A binder for this STAS domain-containing protein from an unclassified Rhodococcus must fit a chemically mixed surface, where helices and loops place acidic, basic and nonpolar groups close together. Covering the nonpolar groups releases water at little cost, but each polar group that loses its water needs a new partner. No binding is measured here: the structures are predictions, and every outcome is inferred from them.

Target: MTSHTPSTDQLPISFTIDAPVTGSPTLTVHGDVDLVTAFEFETALRHRLAVSALVLDLGGVEFFSSAGVTAIENALAESPHAIDSVIAPSMRVRRTLGVLELDRLVPITVGE

Starting antibody Fv: VH: EVQLVESGGGLVQPGGSLRLSCAASGFDLDDYTVHWVRQAPGKGLEWVASINTLLDRTSYADSVKGRFTISADTSKNTAYLQMNSLRAEDTAVYYCARNEFNYLDYWGQGTLVTVSS VL: DIQMTQSPSSLSASVGDRVTITCRASQSFIQQIAWYQQKPGKAPKLLIYSTSTLQSGVPSRFSGSRSGTDFTLTISSLQPEDFATYYCQQKDGYQFTFGQGTKVEIK

Numbering is sequential along each chain. Binder residues carry the label VH or VL, and unlabelled residues belong to the target. Each mutant is made from, and compared with, the best design so far, called the parent.

At the start, VH CDR-H2 lies against the target helix bearing R94, CDR-H3 meets S85, P107 and T109, and VL CDR-L3 reaches D103 and R104.

## VH 54 in CDR-H2

With VH L54W, computed binding goes down. The leucine rests against M91 and R94 on the target helix, whereas the tryptophan mutant cannot be placed reliably. The bulky indole may fit poorly here. Leucine stays.

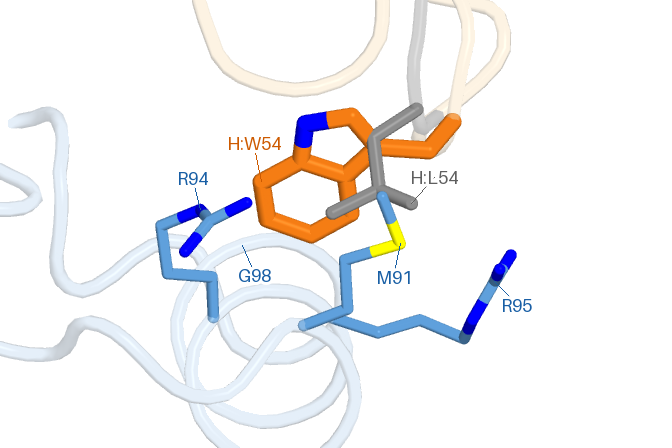
VH L54W is overlaid on the parent's pose near M91, R94, R95 and G98, with the old side chain gray, the new one orange and target residues blue. The close-ups each come from a single predicted structure, whose polar contacts are dashed; the text follows the consensus of the predictions, so the two can differ.

## VL 94 in CDR-L3

VL Y94E makes a much poorer predicted binder. The tyrosine hydrogen-bonds to D103 and lies against both D103 and R104. No dependable pose emerges with glutamate, which would remove the ring and could bring a negative charge up to an aspartate. The swap is dropped.

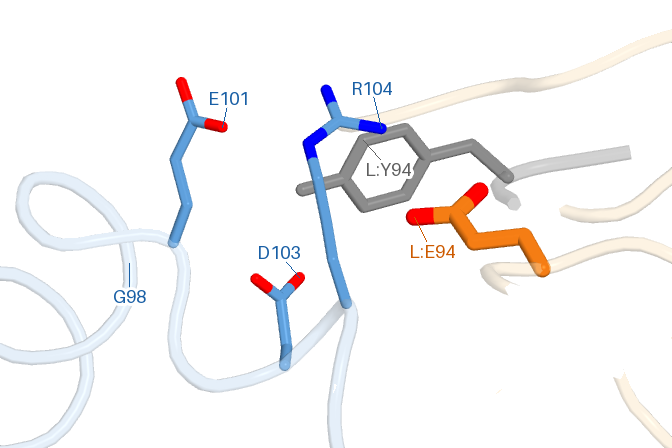
VL Y94E is shown with target G98, E101, D103 and R104.

## VL 93 in CDR-L3

Predicted affinity falls with VL G93S. The glycine only grazes R104, and the mutant's pose is uncertain, so contacts explain little. The loop may need a backbone shape that glycine adopts more easily, and glycine remains.

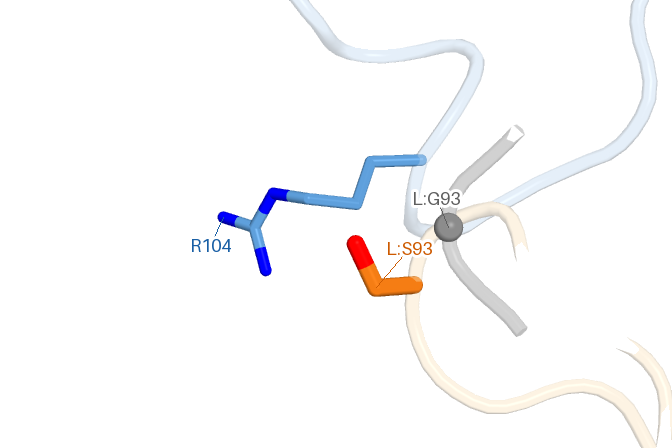
VL G93S appears beside target R104.

## VL 31 in CDR-L1

VL Q31K raises predicted affinity. The glutamine has no lasting contact, but lysine hydrogen-bonds to the target backbone at L76 and S79 and leans on P80. Its long, positively charged side chain suits carbonyl oxygens where a helix gives way to a loop. The pose also shifts, bringing VH L54 against T109 and V110, and VH L55 against D103, so the gain may not be purely local. This mutant becomes the parent.

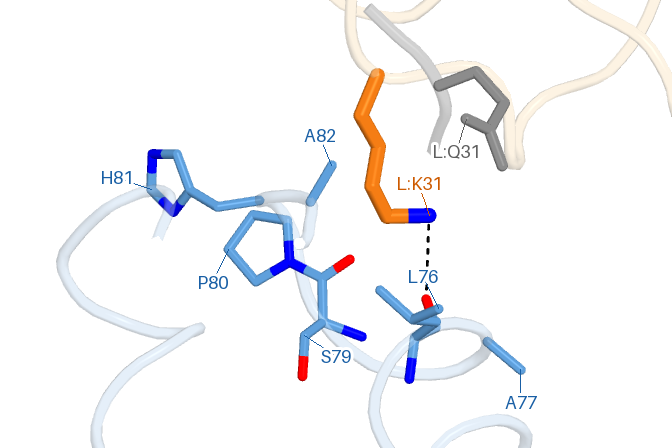
VL Q31K is shown with target L76, A77 and S79 to A82, the old binder overlaid on the new pose.

## VH 102 in CDR-H3

Computed binding goes down sharply with VH N102K. The asparagine sits against P107, while the lysine mutant has no trustworthy pose. In this parent, the longer, charged side chain may be hard to accommodate. The swap is set aside.

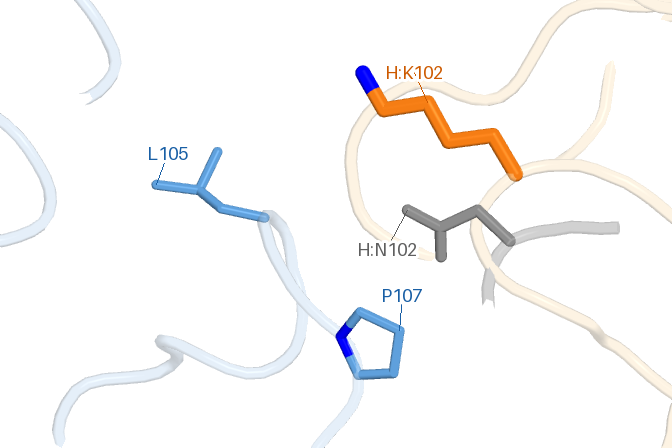
VH N102K is drawn with target L105 and P107.

## Swaps in CDR-H2, CDR-H3 and CDR-L3

VH L54F + VH F101R + VH N102K + VL K91R gives a better predicted binder. VH F54 covers M91, R94 and R95, where leucine met R94, T109 and V110. VH R101 forms a salt bridge with D84, which phenylalanine could only lie against, along with S85. VH K102 keeps the P107 contact, reaches D84 and hydrogen-bonds to the I83 backbone. VL R91 retains the lysine's bond to the D103 backbone and adds contact with P107.

This comparison cannot apportion credit. It does show that VH N102K, damaging alone, can belong to an improved design, so its effect probably depends on its neighbours. All four swaps are carried forward.

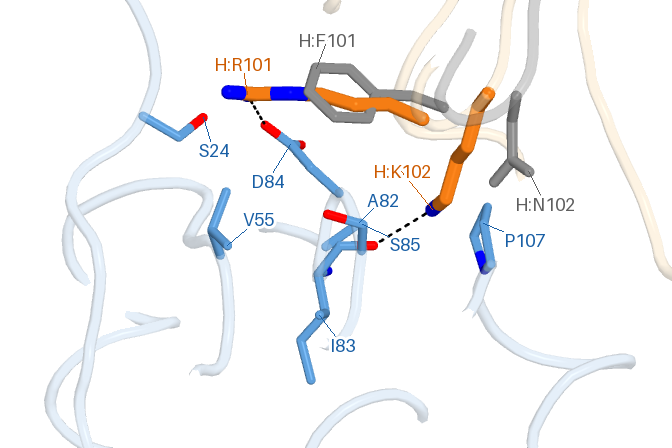
VH F101R + VH N102K are shown with target S24, V55, A82 to S85 and P107.

## VL 32 in CDR-L1

With VL Q32F, predicted affinity falls steeply. Glutamine contacts A82 and hydrogen-bonds to D84, and without it the complex is not modelled convincingly. A phenyl ring cannot donate that bond and may crowd the loop. Glutamine is retained.

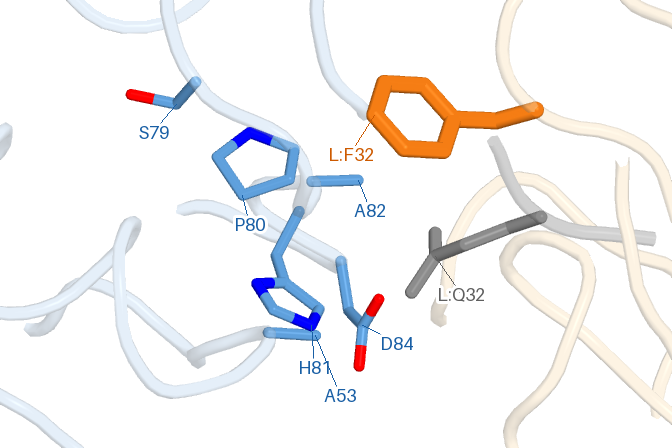
VL Q32F appears with target A53, S79 to A82 and D84.

## VL 50 in CDR-L2

VL S50R is a far poorer predicted binder. Serine sits at the edge of D84, so arginine might seem a natural partner, yet the mutant finds no reliable pose. With VH R101 and VH K102 already beside that acid, another large cation may lack room or be repelled. Serine stays.

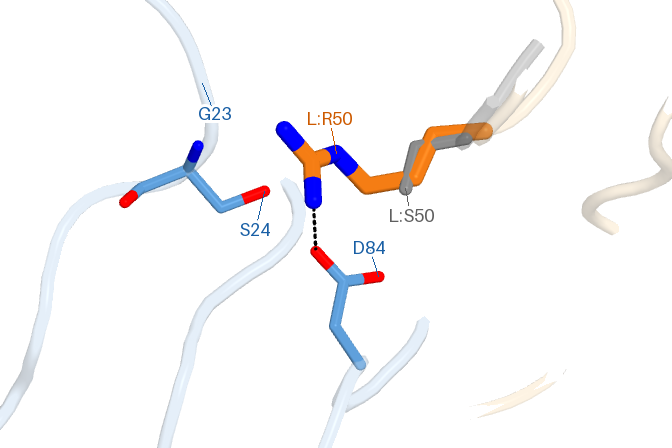
VL S50R is drawn with target G23, S24 and D84.

## VL 91 in CDR-L3

On the reversion VL R91K, computed binding goes down. Arginine bonds to the D103 backbone and rests on P107, whereas lysine now only brushes D103, R104, L105 and P107. This isolates one of the four combined swaps and supports keeping arginine. Since both residues are positive, the difference probably lies in the reach and flat shape of the guanidinium group.

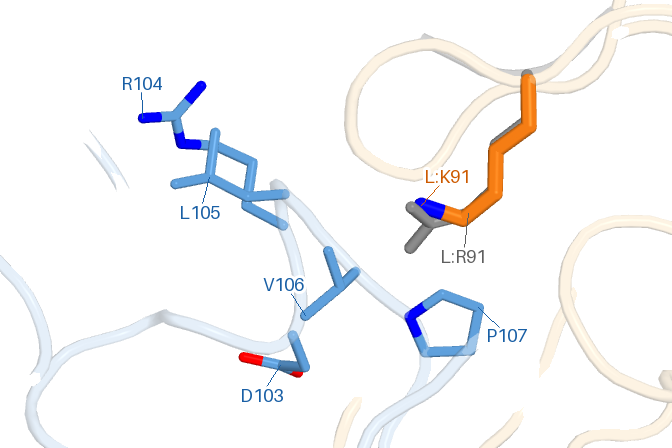
VL R91K is shown along target D103 to P107.

## VH 57 in CDR-H2

Predicted affinity falls a long way with VH R57S. Arginine links the G98 backbone, through a hydrogen bond, to D103, through a salt bridge. Serine is uncharged and probably too short for either role, and the mutant's placement is unresolved. The parent stands.

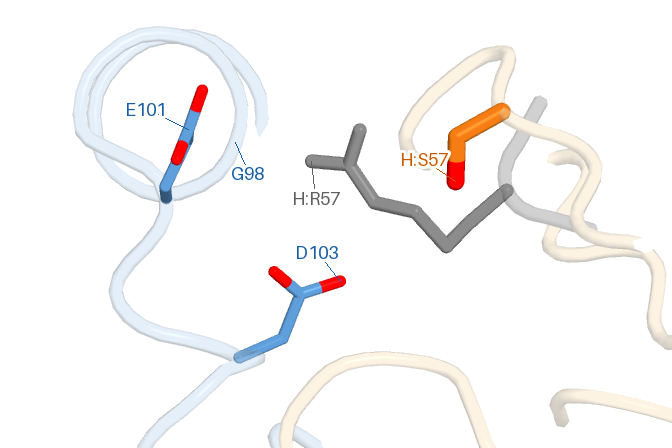
VH R57S appears with target G98, E101 and D103.

## VH 55 in CDR-H2

Computed binding goes up with VH L55Y. Leucine contacts G98 and D103. Tyrosine keeps these contacts, extends to R94 and I108, and hydrogen-bonds to the R94 backbone. Because G98 has no side chain, it plausibly leaves room for a ring to lie close to the helix, with the hydroxyl serving as an anchor. Tyrosine enters the parent.

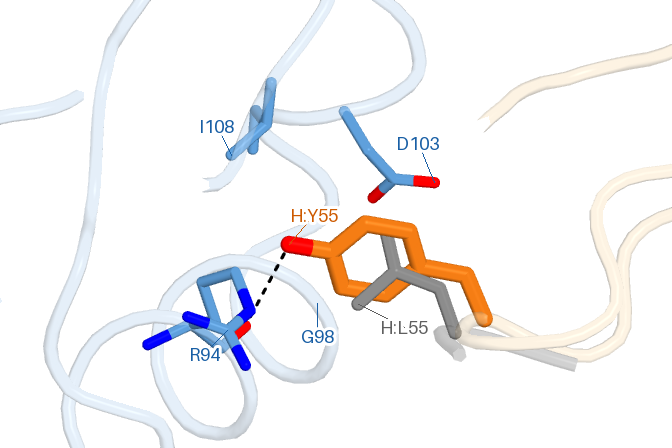
VH L55Y is drawn with target R94, G98, D103 and I108.

## VL 31 revisited

VL K31Y makes a much poorer predicted binder. The lysine's bonds to the L76 and S79 backbone vanish, as do its contacts with P80, H81 and A82, and tyrosine finds no consistent partner. Although VL Y49 gains contact with D84, VH K102 loses its hold on I83 and D84, and VL Q32 loses its bond to D84. The lysine, which is kept, seems to steady this whole side of the interface.

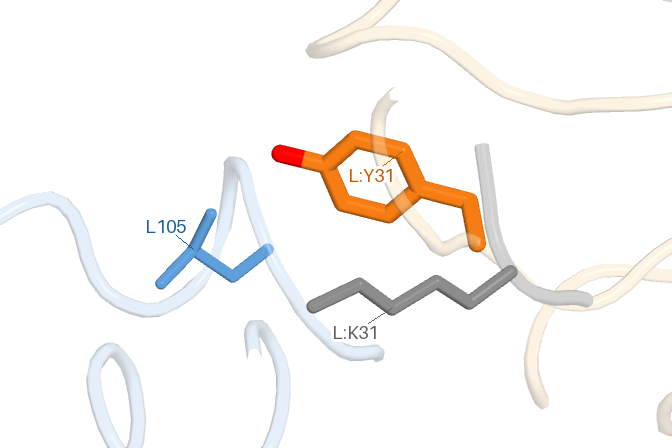
VL K31Y is shown with target L105, the old binder overlaid on the new pose.

## VH 101 in CDR-H3

With VH R101L, computed binding goes down heavily. Leucine touches P107 instead of D84 and S85, and the salt bridge is gone. The VH F54 backbone gains a bond to R95, but contacts lapse between VH Y55 and R94, VH K102 and D84, and VL R91 and P107. The charge pair probably helps position the rest of the interface. Arginine remains.

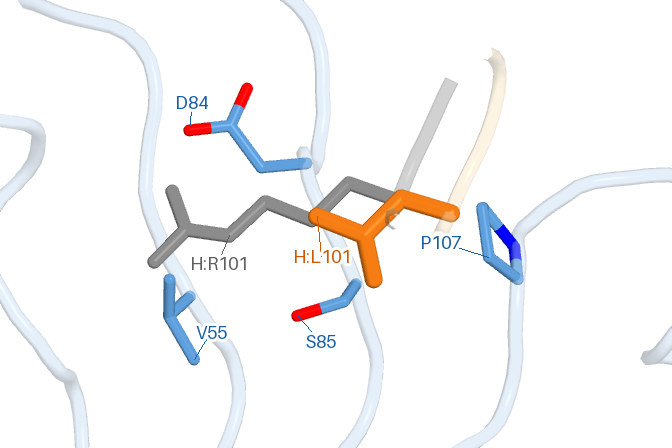
VH R101L appears with target V55, D84, S85 and P107.

## VH 99 in CDR-H3

Predicted affinity rises with VH N99Q. Asparagine makes no persistent contact, and glutamine, one methylene longer, only just reaches P107. Meanwhile VL R91 gains a hydrogen bond to the R104 backbone. The benefit may therefore be indirect, through a better seating of neighbouring loops. The swap is carried forward.

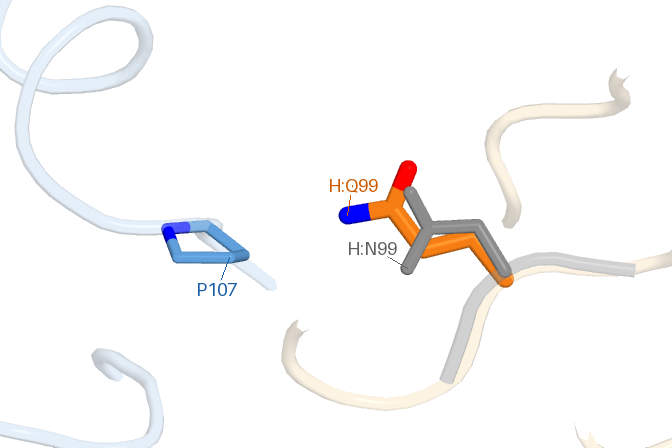
VH N99Q is drawn beside target P107.

## Swaps in CDR-H2, CDR-L2 and CDR-L3

VH F54W + VH Y55W + VL T53P + VL Y94F is a poorer predicted binder. VH W54 keeps M91 and R94 but loses R95. VH W55 stays against R94, G98 and I108 and adds L97, but gives up the D103 contact and the bond to the R94 backbone. VL P53 meets G23 as threonine does. VL F94 still lies against D103 and R104, without hydrogen-bonding to D103. The missing tyrosine hydroxyls are a plausible cause, though no swap is isolated. None is adopted.

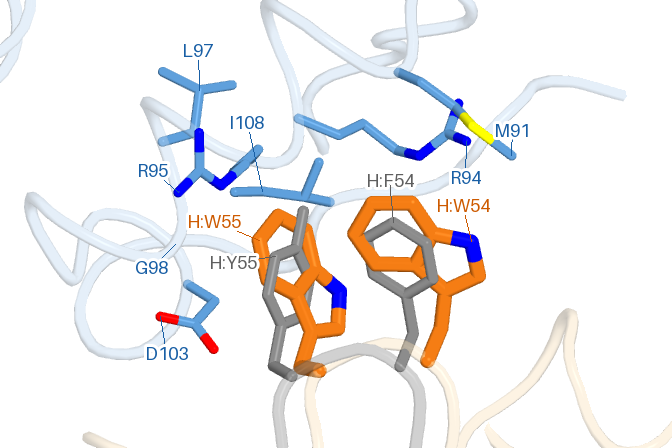
VH Y55W + VH F54W are shown with target M91, R94, R95, L97, G98, D103 and I108.

## VH 102 revisited

VH K102F lowers predicted affinity greatly. Phenylalanine lies against V106 and P107, giving up the lysine's D84 contact and its bond to the I83 backbone. VL K31 gains contact with A82, but VH Y55 loses its hold on R94, and VL S50 loses a hydrogen bond to D84. In this parent, nonpolar contact appears a poor substitute for the polar links. Lysine stays.

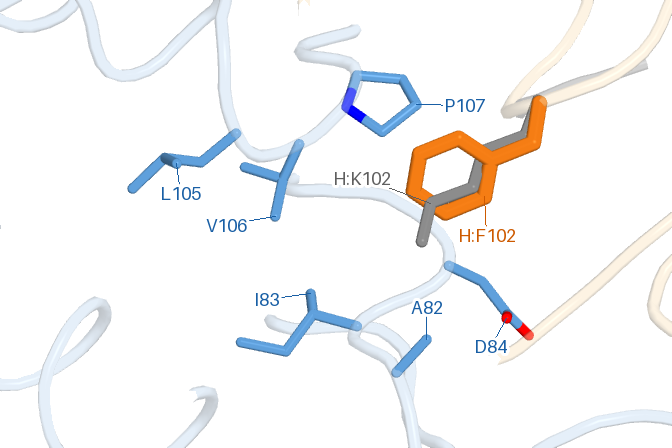
VH K102F appears with target A82 to D84 and L105 to P107.

## Swaps across both chains

Computed binding goes down markedly with VH F54Y + VH R101L + VL K31Y + VL Y94N. In the parent, these positions supply, respectively, the cover over M91, R94 and R95, the D84 salt bridge, the backbone bonds at L76 and S79, and a hydrogen bond to D103. The mutant has no credible pose. VH R101L and VL K31Y are each harmful alone, so little can be concluded about the other two. The parent is unchanged.

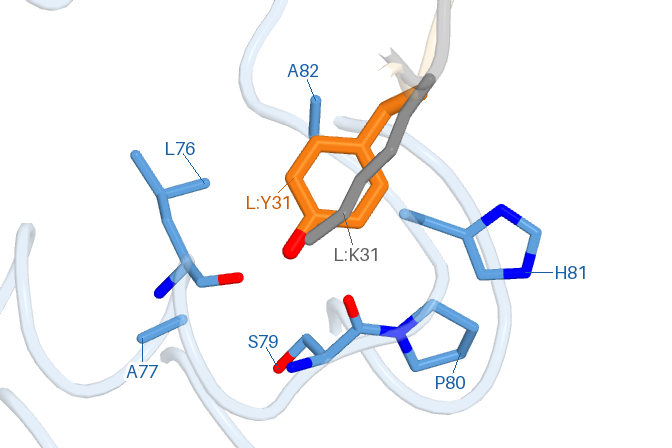
VL K31Y is overlaid on the parent's pose with target L76, A77 and S79 to A82.

## What the target asks of a binder

The best design carries VH L54F + VH L55Y + VH N99Q + VH F101R + VH N102K + VL Q31K + VL K91R. It is a far better predicted binder than the starting Fv, and its interface is modelled with confidence.

Final design: VH: EVQLVESGGGLVQPGGSLRLSCAASGFDLDDYTVHWVRQAPGKGLEWVASINTFYDRTSYADSVKGRFTISADTSKNTAYLQMNSLRAEDTAVYYCARQERKYLDYWGQGTLVTVSS VL: DIQMTQSPSSLSASVGDRVTITCRASQSFIKQIAWYQQKPGKAPKLLIYSTSTLQSGVPSRFSGSRSGTDFTLTISSLQPEDFATYYCQQRDGYQFTFGQGTKVEIK

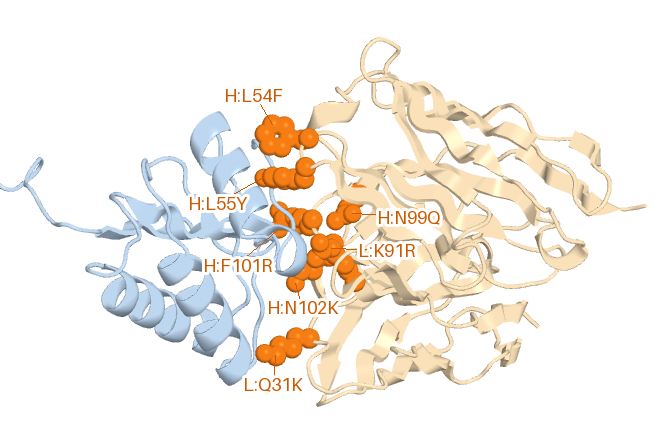
The final complex shows the target in pale blue, the binder in pale orange and the side chains changed from the start as orange spheres.

The predictions favor cations and hydrogen-bond donors around two target acids. D84 is served by VH R101 and VH K102, with neutral donors at VL Q32 and VL S50. D103 and the nearby backbone are served by VH R57, VL R91 and VL Y94. At the rim, VL K31 reaches the backbone at L76 and S79.

Along the target helix, the favored design has phenylalanine at VH 54, though that swap is never isolated, and tyrosine at VH 55, which offers both a ring and a hydroxyl. Glutamine at VH 99 and glycine at VL 93 are preferred despite little direct contact.

The predictions argue against nonpolar replacements for the partners of D84, an acid at VL 94, a short side chain at VH 57 and tryptophan at VH 54. Positive charge is not favored everywhere, either: arginine fares badly at VL 50, and lysine at VH 102 is part of an improvement only when other swaps accompany it. Each charged side chain appears to need room and a partner within reach.